Biochemist: The target is the molecular chaperone Tir, from Spirochaetales.

Target sequence: MKERVRRVNVILQELGVQTLDGEFLEDTYSAGFETEDGFQGGIYIDRESKFLELAFTFGFSTNLADFVQSKLEEMLHICYEYGCYSSIQTSEREVTFSVFSKIYYAGLNYYALKETFRDYREAVESLTEILELRTELEKGANGGTA

Starting minibinder: MELLEKLRKFPGNIYFELIPDDDDDDDDDGGEKLVVIINVFVSKDASVEDVLKRKRELFGIPDDTELVLVLRNR

Predicted complex (target, then binder):
Amino acid sequence: MKERVRRVNVILQELGVQTLDGEFLEDTYSAGFETEDGFQGGIYIDRESKFLELAFTFGFSTNLADFVQSKLEEMLHICYEYGCYSSIQTSEREVTFSVFSKIYYAGLNYYALKETFRDYREAVESLTEILELRTELEKGANGGTA
Amino acid sequence: MELLEKLRKFPGNIYFELIPDDDDDDDDDGGEKLVVIINVFVSKDASVEDVLKRKRELFGIPDDTELVLVLRNR
Repeated sequence: MKERVRRVNVILQELGVQTLDGEFLEDTYSAGFETEDGFQGGIYIDRESKFLELAFTFGFSTNLADFVQSKLEEMLHICYEYGCYSSIQTSEREVTFSVFSKIYYAGLNYYALKETFRDYREAVESLTEILELRTELEKGANGGTA
Repeated sequence: MELLEKLRKFPGNIYFELIPDDDDDDDDDGGEKLVVIINVFVSKDASVEDVLKRKRELFGIPDDTELVLVLRNR
């Protein structure tokens, strides 16, 4: 696993992506990463998995659950378009929508990681746009006036 | 889904919270305000104002929306 992590980090460095605060816990390696233009995400490597994962999470307080539900179909379509998978979790405190991309180690190389990383980032950026953060940040206009 | 929980302590998240709008004015509004919270890695040399501006640009966060950075030291 340490050699696998080292190989992945070399490729990320060639892509201009810096890993930060990498940590081995149990059978997993987890790190943050940052691109040259300041986009930050997470990377996950499990000893027993056959792939690495890139991850990004959108969290919402539970009083935003209806907003999230109203966007969910479009959010899932974005993940499909960019070859990402997703998970939604609901608790008493929050709703989370997480976006993942993966690369099997058998096919891992510079171009596979480069393309996967690009699609992952496009998915995250597209999700930010379709969540209409600018418009929905004015939620009082929809819920508070009529 | 263990992956999601383990990665929450690292950057790569954005959190949206509606909270009561507790200002000193007349308290007759039923309104809520949106607060955006982002975990970030920063160097000790980084300007917090520059990081805030960058995150607003990356995520399209309006200037009049409160943005809170949860800073992680490197």

Structural biologist: Every structure and binding outcome here is computed, not measured.

Biochemist: How would you characterise the first round, with the binder carrying arginine in place of Leu18, and asparagine in place of both Phe41 and Lys55?

Structural biologist: Predicted binding is about unchanged, so the start remains the working design. Arg18 adds a salt bridge to the target's Glu136, but Asn41 gives up target Asp21, Asn55 loses a hydrogen bond to target Gly38, and the binder's first helix sheds packing. Gains and losses may cancel.

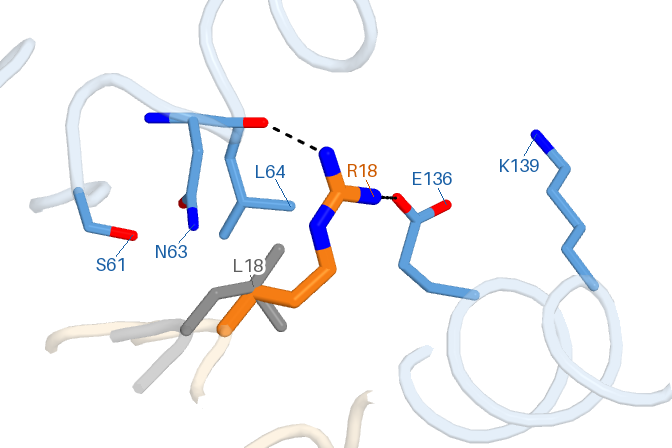
Arginine in place of Leu18 near Asn63, Leu64 and Glu136, with the old side chain gray, the new one orange and target residues blue. In every panel, a dashed line is a polar contact in that particular model; the text counts only contacts that most of the models share.

Biochemist: Does histidine in place of both Leu3 and Arg74, with glutamate in place of Val36, outperform the working design?

Structural biologist: No, it is predicted to do far worse, with no reliable pose. Leu3, in the first helix, had rested against the target's Tyr44 and Phe100. Val36 had no steady target contact, so a charge there might disturb the binder's own fold.

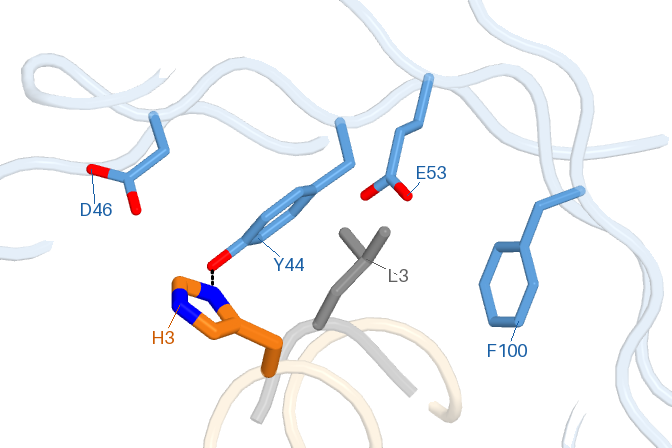
Histidine in place of Leu3, near target Tyr44 and Phe100.

Biochemist: What do you predict for arginine in place of Lys6?

Structural biologist: Probably stronger engagement, and this becomes the working design. The lysine only grazed the target, whereas arginine hydrogen-bonds to its Thr28, plausibly through longer reach. In the following binder loop, Phe10 gains packing on target Glu23, and Pro11 a backbone bond to target Gly42.

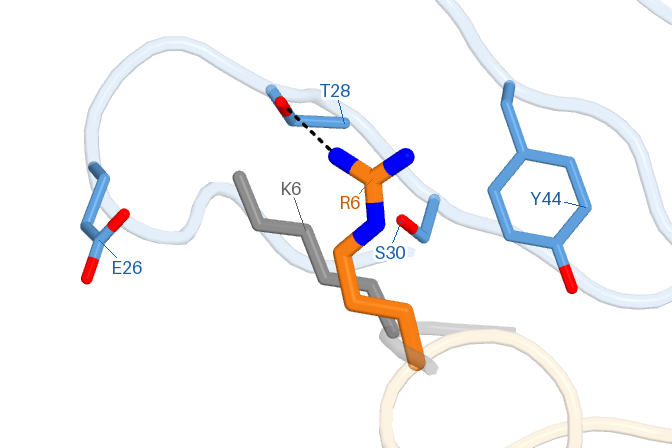
Arginine in place of Lys6, near target Thr28, Ser30 and Tyr44.

Biochemist: Does tryptophan in place of Phe41 make the binder stick better?

Structural biologist: No, predicted binding stays roughly level, so it is not kept. From the second strand, either ring lies against the target's Leu20 and Asp21, while the backbone bonds to target Gln40.

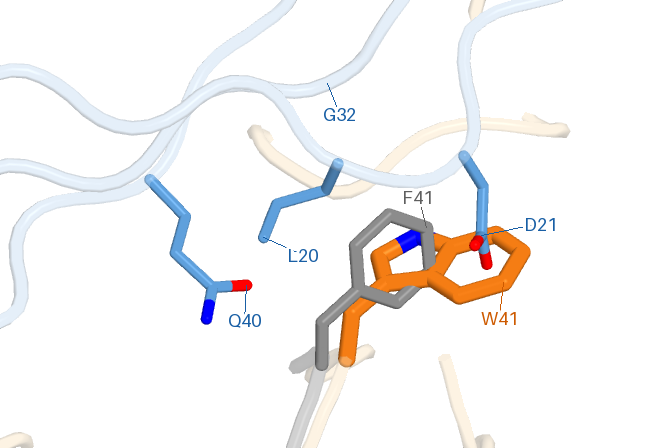
Tryptophan in place of Phe41, near target Leu20, Asp21 and Gln40.

Biochemist: What would you expect from that tryptophan together with isoleucine in place of both Leu58 and Asn73?

Structural biologist: Probably stronger binding, and all three carry forward. Ile58, in the second helix, adds the target's Phe39 to its Gly38 contact, and binder Arg6 gains target Tyr44. Ile73 has no steady contact. Tryptophan alone was neutral, so the extra hydrophobic packing at 58 is a plausible, though unisolated, cause.

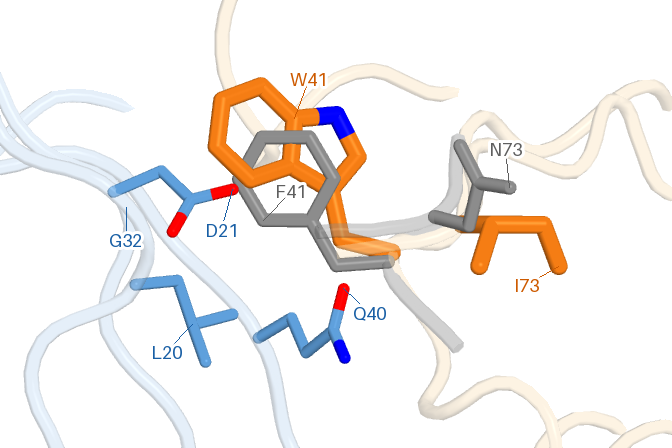
Tryptophan in place of Phe41 and isoleucine in place of Asn73, with target Leu20, Asp21 and Gln40.

Biochemist: How is recognition altered by lysine in place of Arg8, serine in place of Phe10 and arginine in place of Gly12?

Structural biologist: It worsens greatly in the prediction, and the pose shifts. Lys8 loses the salt bridge to the target's Glu94, and Ser10 loses the ring's packing on target Glu23, Ser30 and Ala31. Arg12 touches target Gln40 but drops glycine's backbone bond to target Thr57.

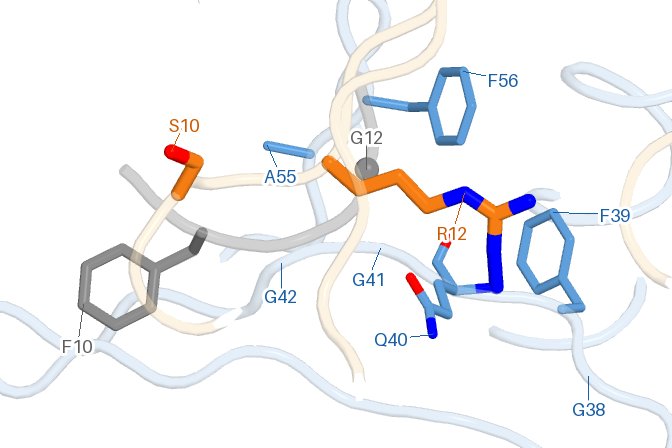
Arginine in place of Gly12 and serine in place of Phe10, near target Gln40, Gly42 and Phe56.

Biochemist: What is the outcome with leucine in place of Phe16, threonine in place of Arg54 and histidine in place of Phe59?

Structural biologist: Predicted binding is impaired. Leu16 keeps the first strand's backbone pairing with the target but no longer reaches target Phe58. Thr54 forfeits a salt bridge and hydrogen bond to target Asp37. His59 keeps phenylalanine's contacts, so the other two look likelier causes.

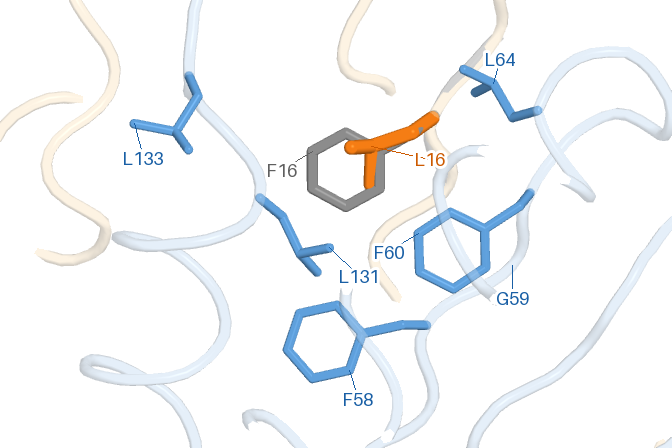
Leucine in place of Phe16, near target Phe58 and Phe60.

Biochemist: Would valine in place of Ile14, with tyrosine in place of both Leu18 and Arg54, beat the working design?

Structural biologist: No, the prediction is far worse and yields no trustworthy pose. Ile14 had packed against the target's Phe56 and Phe58, Leu18 against its Leu64, and Arg54 had paired with its Asp37. Disturbing three anchors together may be too much.

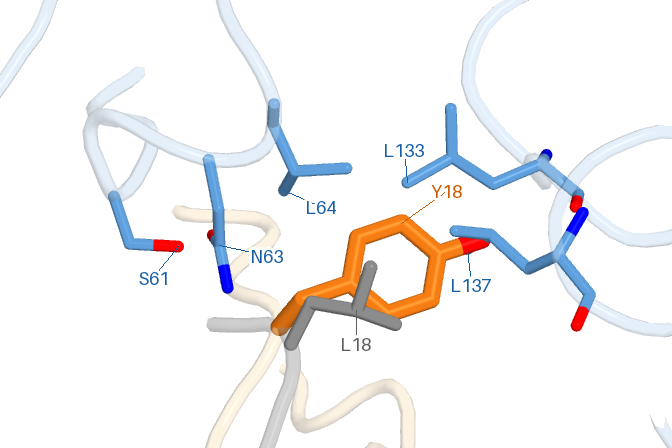
Tyrosine in place of Leu18, laid onto the earlier design's pose near target Ser61, Asn63 and Leu64.

Biochemist: What follows from arginine in place of Leu34, threonine in place of Lys55 and tyrosine in place of Ile58?

Structural biologist: Probably much weaker engagement. Arg34 newly bonds to the target's backbone at Leu131 and Glu132, and Tyr58 to its Arg121 and Glu125. But Thr55 loses target Gly38, and binder Arg6 loses target Thr28 and Tyr44. The new contacts may come at the cost of fit elsewhere.

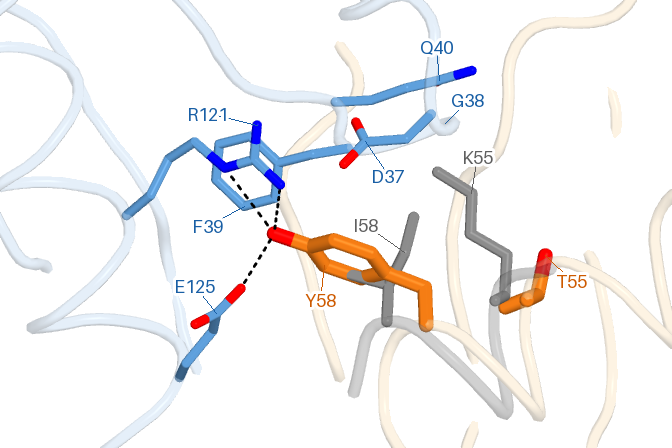
Tyrosine in place of Ile58 and threonine in place of Lys55, near target Phe39, Arg121 and Glu125.

Biochemist: Does binding improve with leucine in place of Phe10, asparagine in place of Pro11 and glutamine in place of Asn13?

Structural biologist: No, it is predicted to become much worse. Leu10 holds none of the ring's contacts, and Asn11 keeps the target's Gly32 but loses its Gln40, Gly41 and Gly42. Gln13 does pack on target Thr57. The loop may need a broad ring and proline's rigidity to fit this glycine-rich surface.

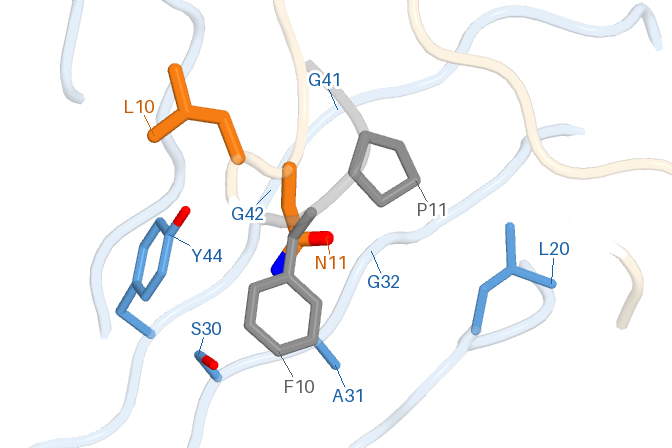
Asparagine in place of Pro11 and leucine in place of Phe10, near target Ser30, Gly32 and Gly42.

Biochemist: And what would serine in place of Asn13 do by itself?

Structural biologist: Probably weaken binding. Serine packs on the target's Thr57, which asparagine only brushed, yet binder Pro11 loses its backbone bond to target Gly42. The cost may be indirect; the local contacts don't explain it.

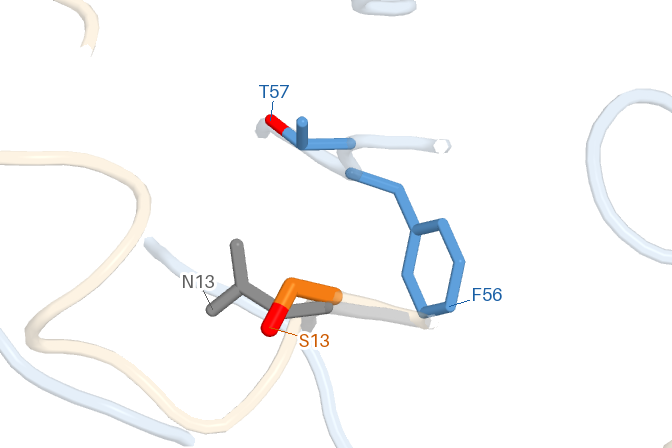
Serine in place of Asn13, beside target Phe56 and Thr57.

Biochemist: How does alanine in place of Gly12 affect recognition?

Structural biologist: Predicted recognition worsens. The backbone bond to the target's Thr57 survives, and the methyl meets target Gly41 and Phe56, but binder Phe10 loses target Glu23 and Pro11 its bond to target Gly42. I infer that even a small side chain here nudges the loop.

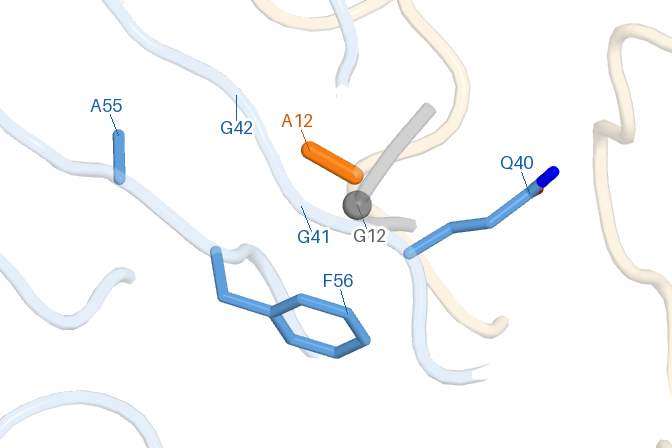
Alanine in place of Gly12, near target Gly41 and Phe56.

Biochemist: How would you describe leucine in place of Ile14, phenylalanine in place of Leu18 and alanine in place of Arg74?

Structural biologist: Binding is predicted to be greatly impaired. Leu14 keeps isoleucine's contacts, but Phe18 loses backbone bonds to the target's Ser61 and Asn63, and binder Tyr15 loses target Phe60 and Ser61, suggesting the strand's end lifts away. Ala74, at the tail, also gives up target Gln18 and Leu20.

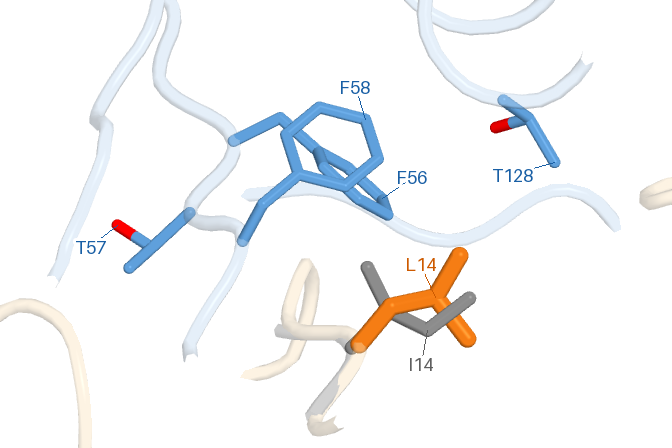
Leucine in place of Ile14, near target Phe56 and Phe58.

Biochemist: Is the working design surpassed with tryptophan in place of Pro11, isoleucine in place of Val40 and glutamine in place of Arg74?

Structural biologist: No, the variant is predicted to fall far short. Trp11 spreads across the target from Leu20 to Tyr44 but loses proline's backbone bond, while binder Arg6 loses target Thr28 and Tyr44, perhaps crowded out. Ile40 packs on target Gln40, and Gln74 trades target Gln18 and Leu20 for Asp21.

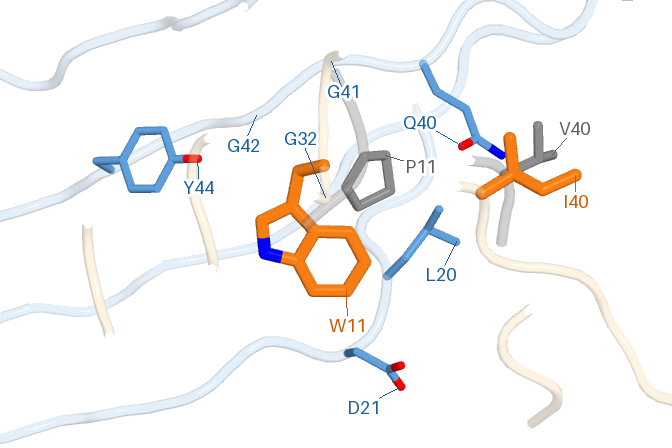
Tryptophan in place of Pro11 and isoleucine in place of Val40, near target Leu20, Gln40 and Tyr44.

Biochemist: What do you predict for tyrosine in place of Leu4, with methionine in place of both Arg6 and Leu7?

Structural biologist: Probably far weaker engagement, with no dependable pose. Leu4 had packed on the target's Gln89 and Thr96, and Leu7 on its Tyr44, Ala55 and Phe100. Methionine cannot replace Arg6's hydrogen bond to target Thr28, but any of these helix replacements could be responsible.

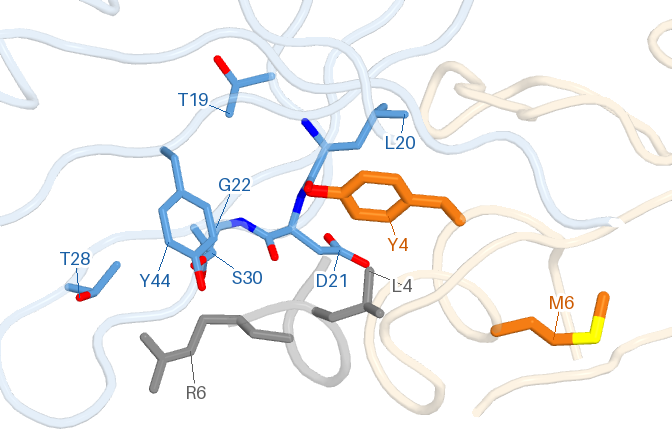
Methionine in place of Arg6 and tyrosine in place of Leu4, laid onto the earlier design's pose with target Thr28, Ser30 and Tyr44.

Biochemist: Does leucine in place of Trp41 help the binder hold on?

Structural biologist: No, predicted binding is worse. Leucine keeps the same target partners, though farther off, binder Arg6 loses target Thr28 and Tyr15 loses target Ser61. Size alone is a doubtful explanation, since asparagine here was tolerated in the first round's combination.

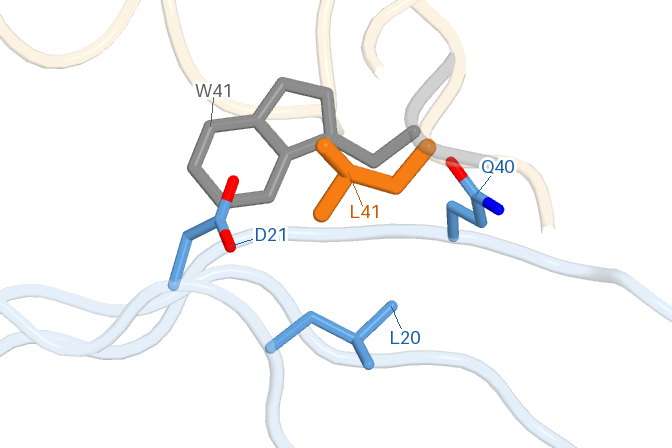
Leucine in place of Trp41, near target Leu20, Asp21 and Gln40.

Biochemist: What would you expect from arginine in place of Leu3, glutamate in place of Leu7 and histidine in place of Phe59?

Structural biologist: Probably stronger binding, and all three are kept. Leu3 no longer had a steady contact, whereas Arg3 packs on the target's Tyr44 and forms a salt bridge with its Glu53. Glu7 retains packing on target Tyr44 and Phe100 and adds hydrogen bonds to Tyr44 and Ser98. Binder Phe10 gains target Gly42, Tyr44 and Ala55, while His59 loses target Phe56. The helix's polar partners plausibly explain the gain, though no replacement is isolated.

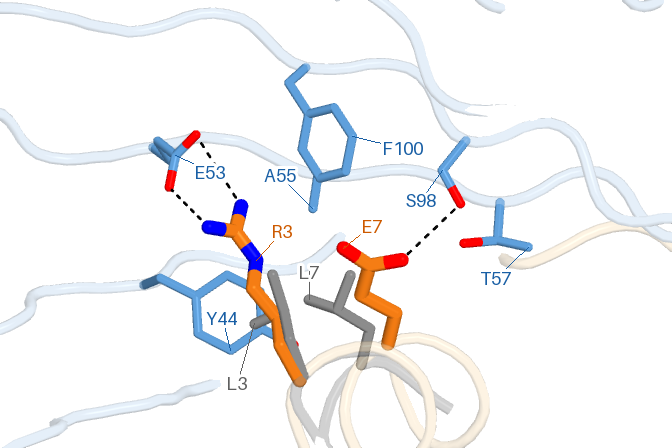
Glutamate in place of Leu7 and arginine in place of Leu3, near target Tyr44, Glu53, Ser98 and Phe100.

Biochemist: Which design comes out best overall?

Structural biologist: That last one, predicted to bind far better than the start, with a confidently modelled interface. It carries forward Arg3, Arg6, Glu7, Trp41, Ile58, His59 and Ile73.

Final sequence: MERLERERKFPGNIYFELIPDDDDDDDDDGGEKLVVIINVWVSKDASVEDVLKRKREIHGIPDDTELVLVLRIR

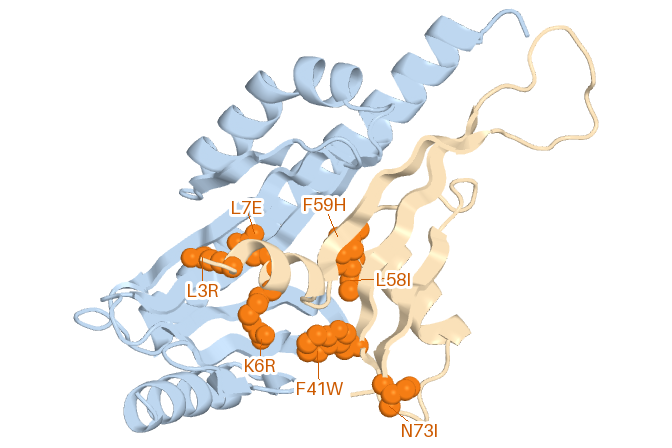
The final complex, target pale blue and binder pale orange, with side chains that differ from the start as orange spheres.

Biochemist: So what does this target want from a binder?

Structural biologist: The predictions favor a binder strand paired with the target's backbone from Thr57 to Asn63, with hydrophobic Ile14, Phe16 and Leu18 against the target's Phe56, Phe58, Phe60 and Leu64. Just before it, they favor aromatic Phe10, rigid Pro11, bare Gly12 and Asn13.

On the first helix, they favor long polar side chains: Arg3 toward target Glu53, Arg6 toward target Thr28 or Ser30, Glu7 toward target Ser98 and Arg8 toward target Glu94. Elsewhere, phenylalanine or tryptophan suits position 41, Ile58 covers target Phe39, and Arg54 and Lys55 meet target Asp37 and Gly38.

The clearest things to avoid, from single replacements, are alanine at 12, serine at 13 and leucine at 41. Bulky rings at 11, 18 and 58 fared poorly too, though only in combinations. Added contacts often accompanied weaker predicted binding when the helix, loop or strand lost existing ones.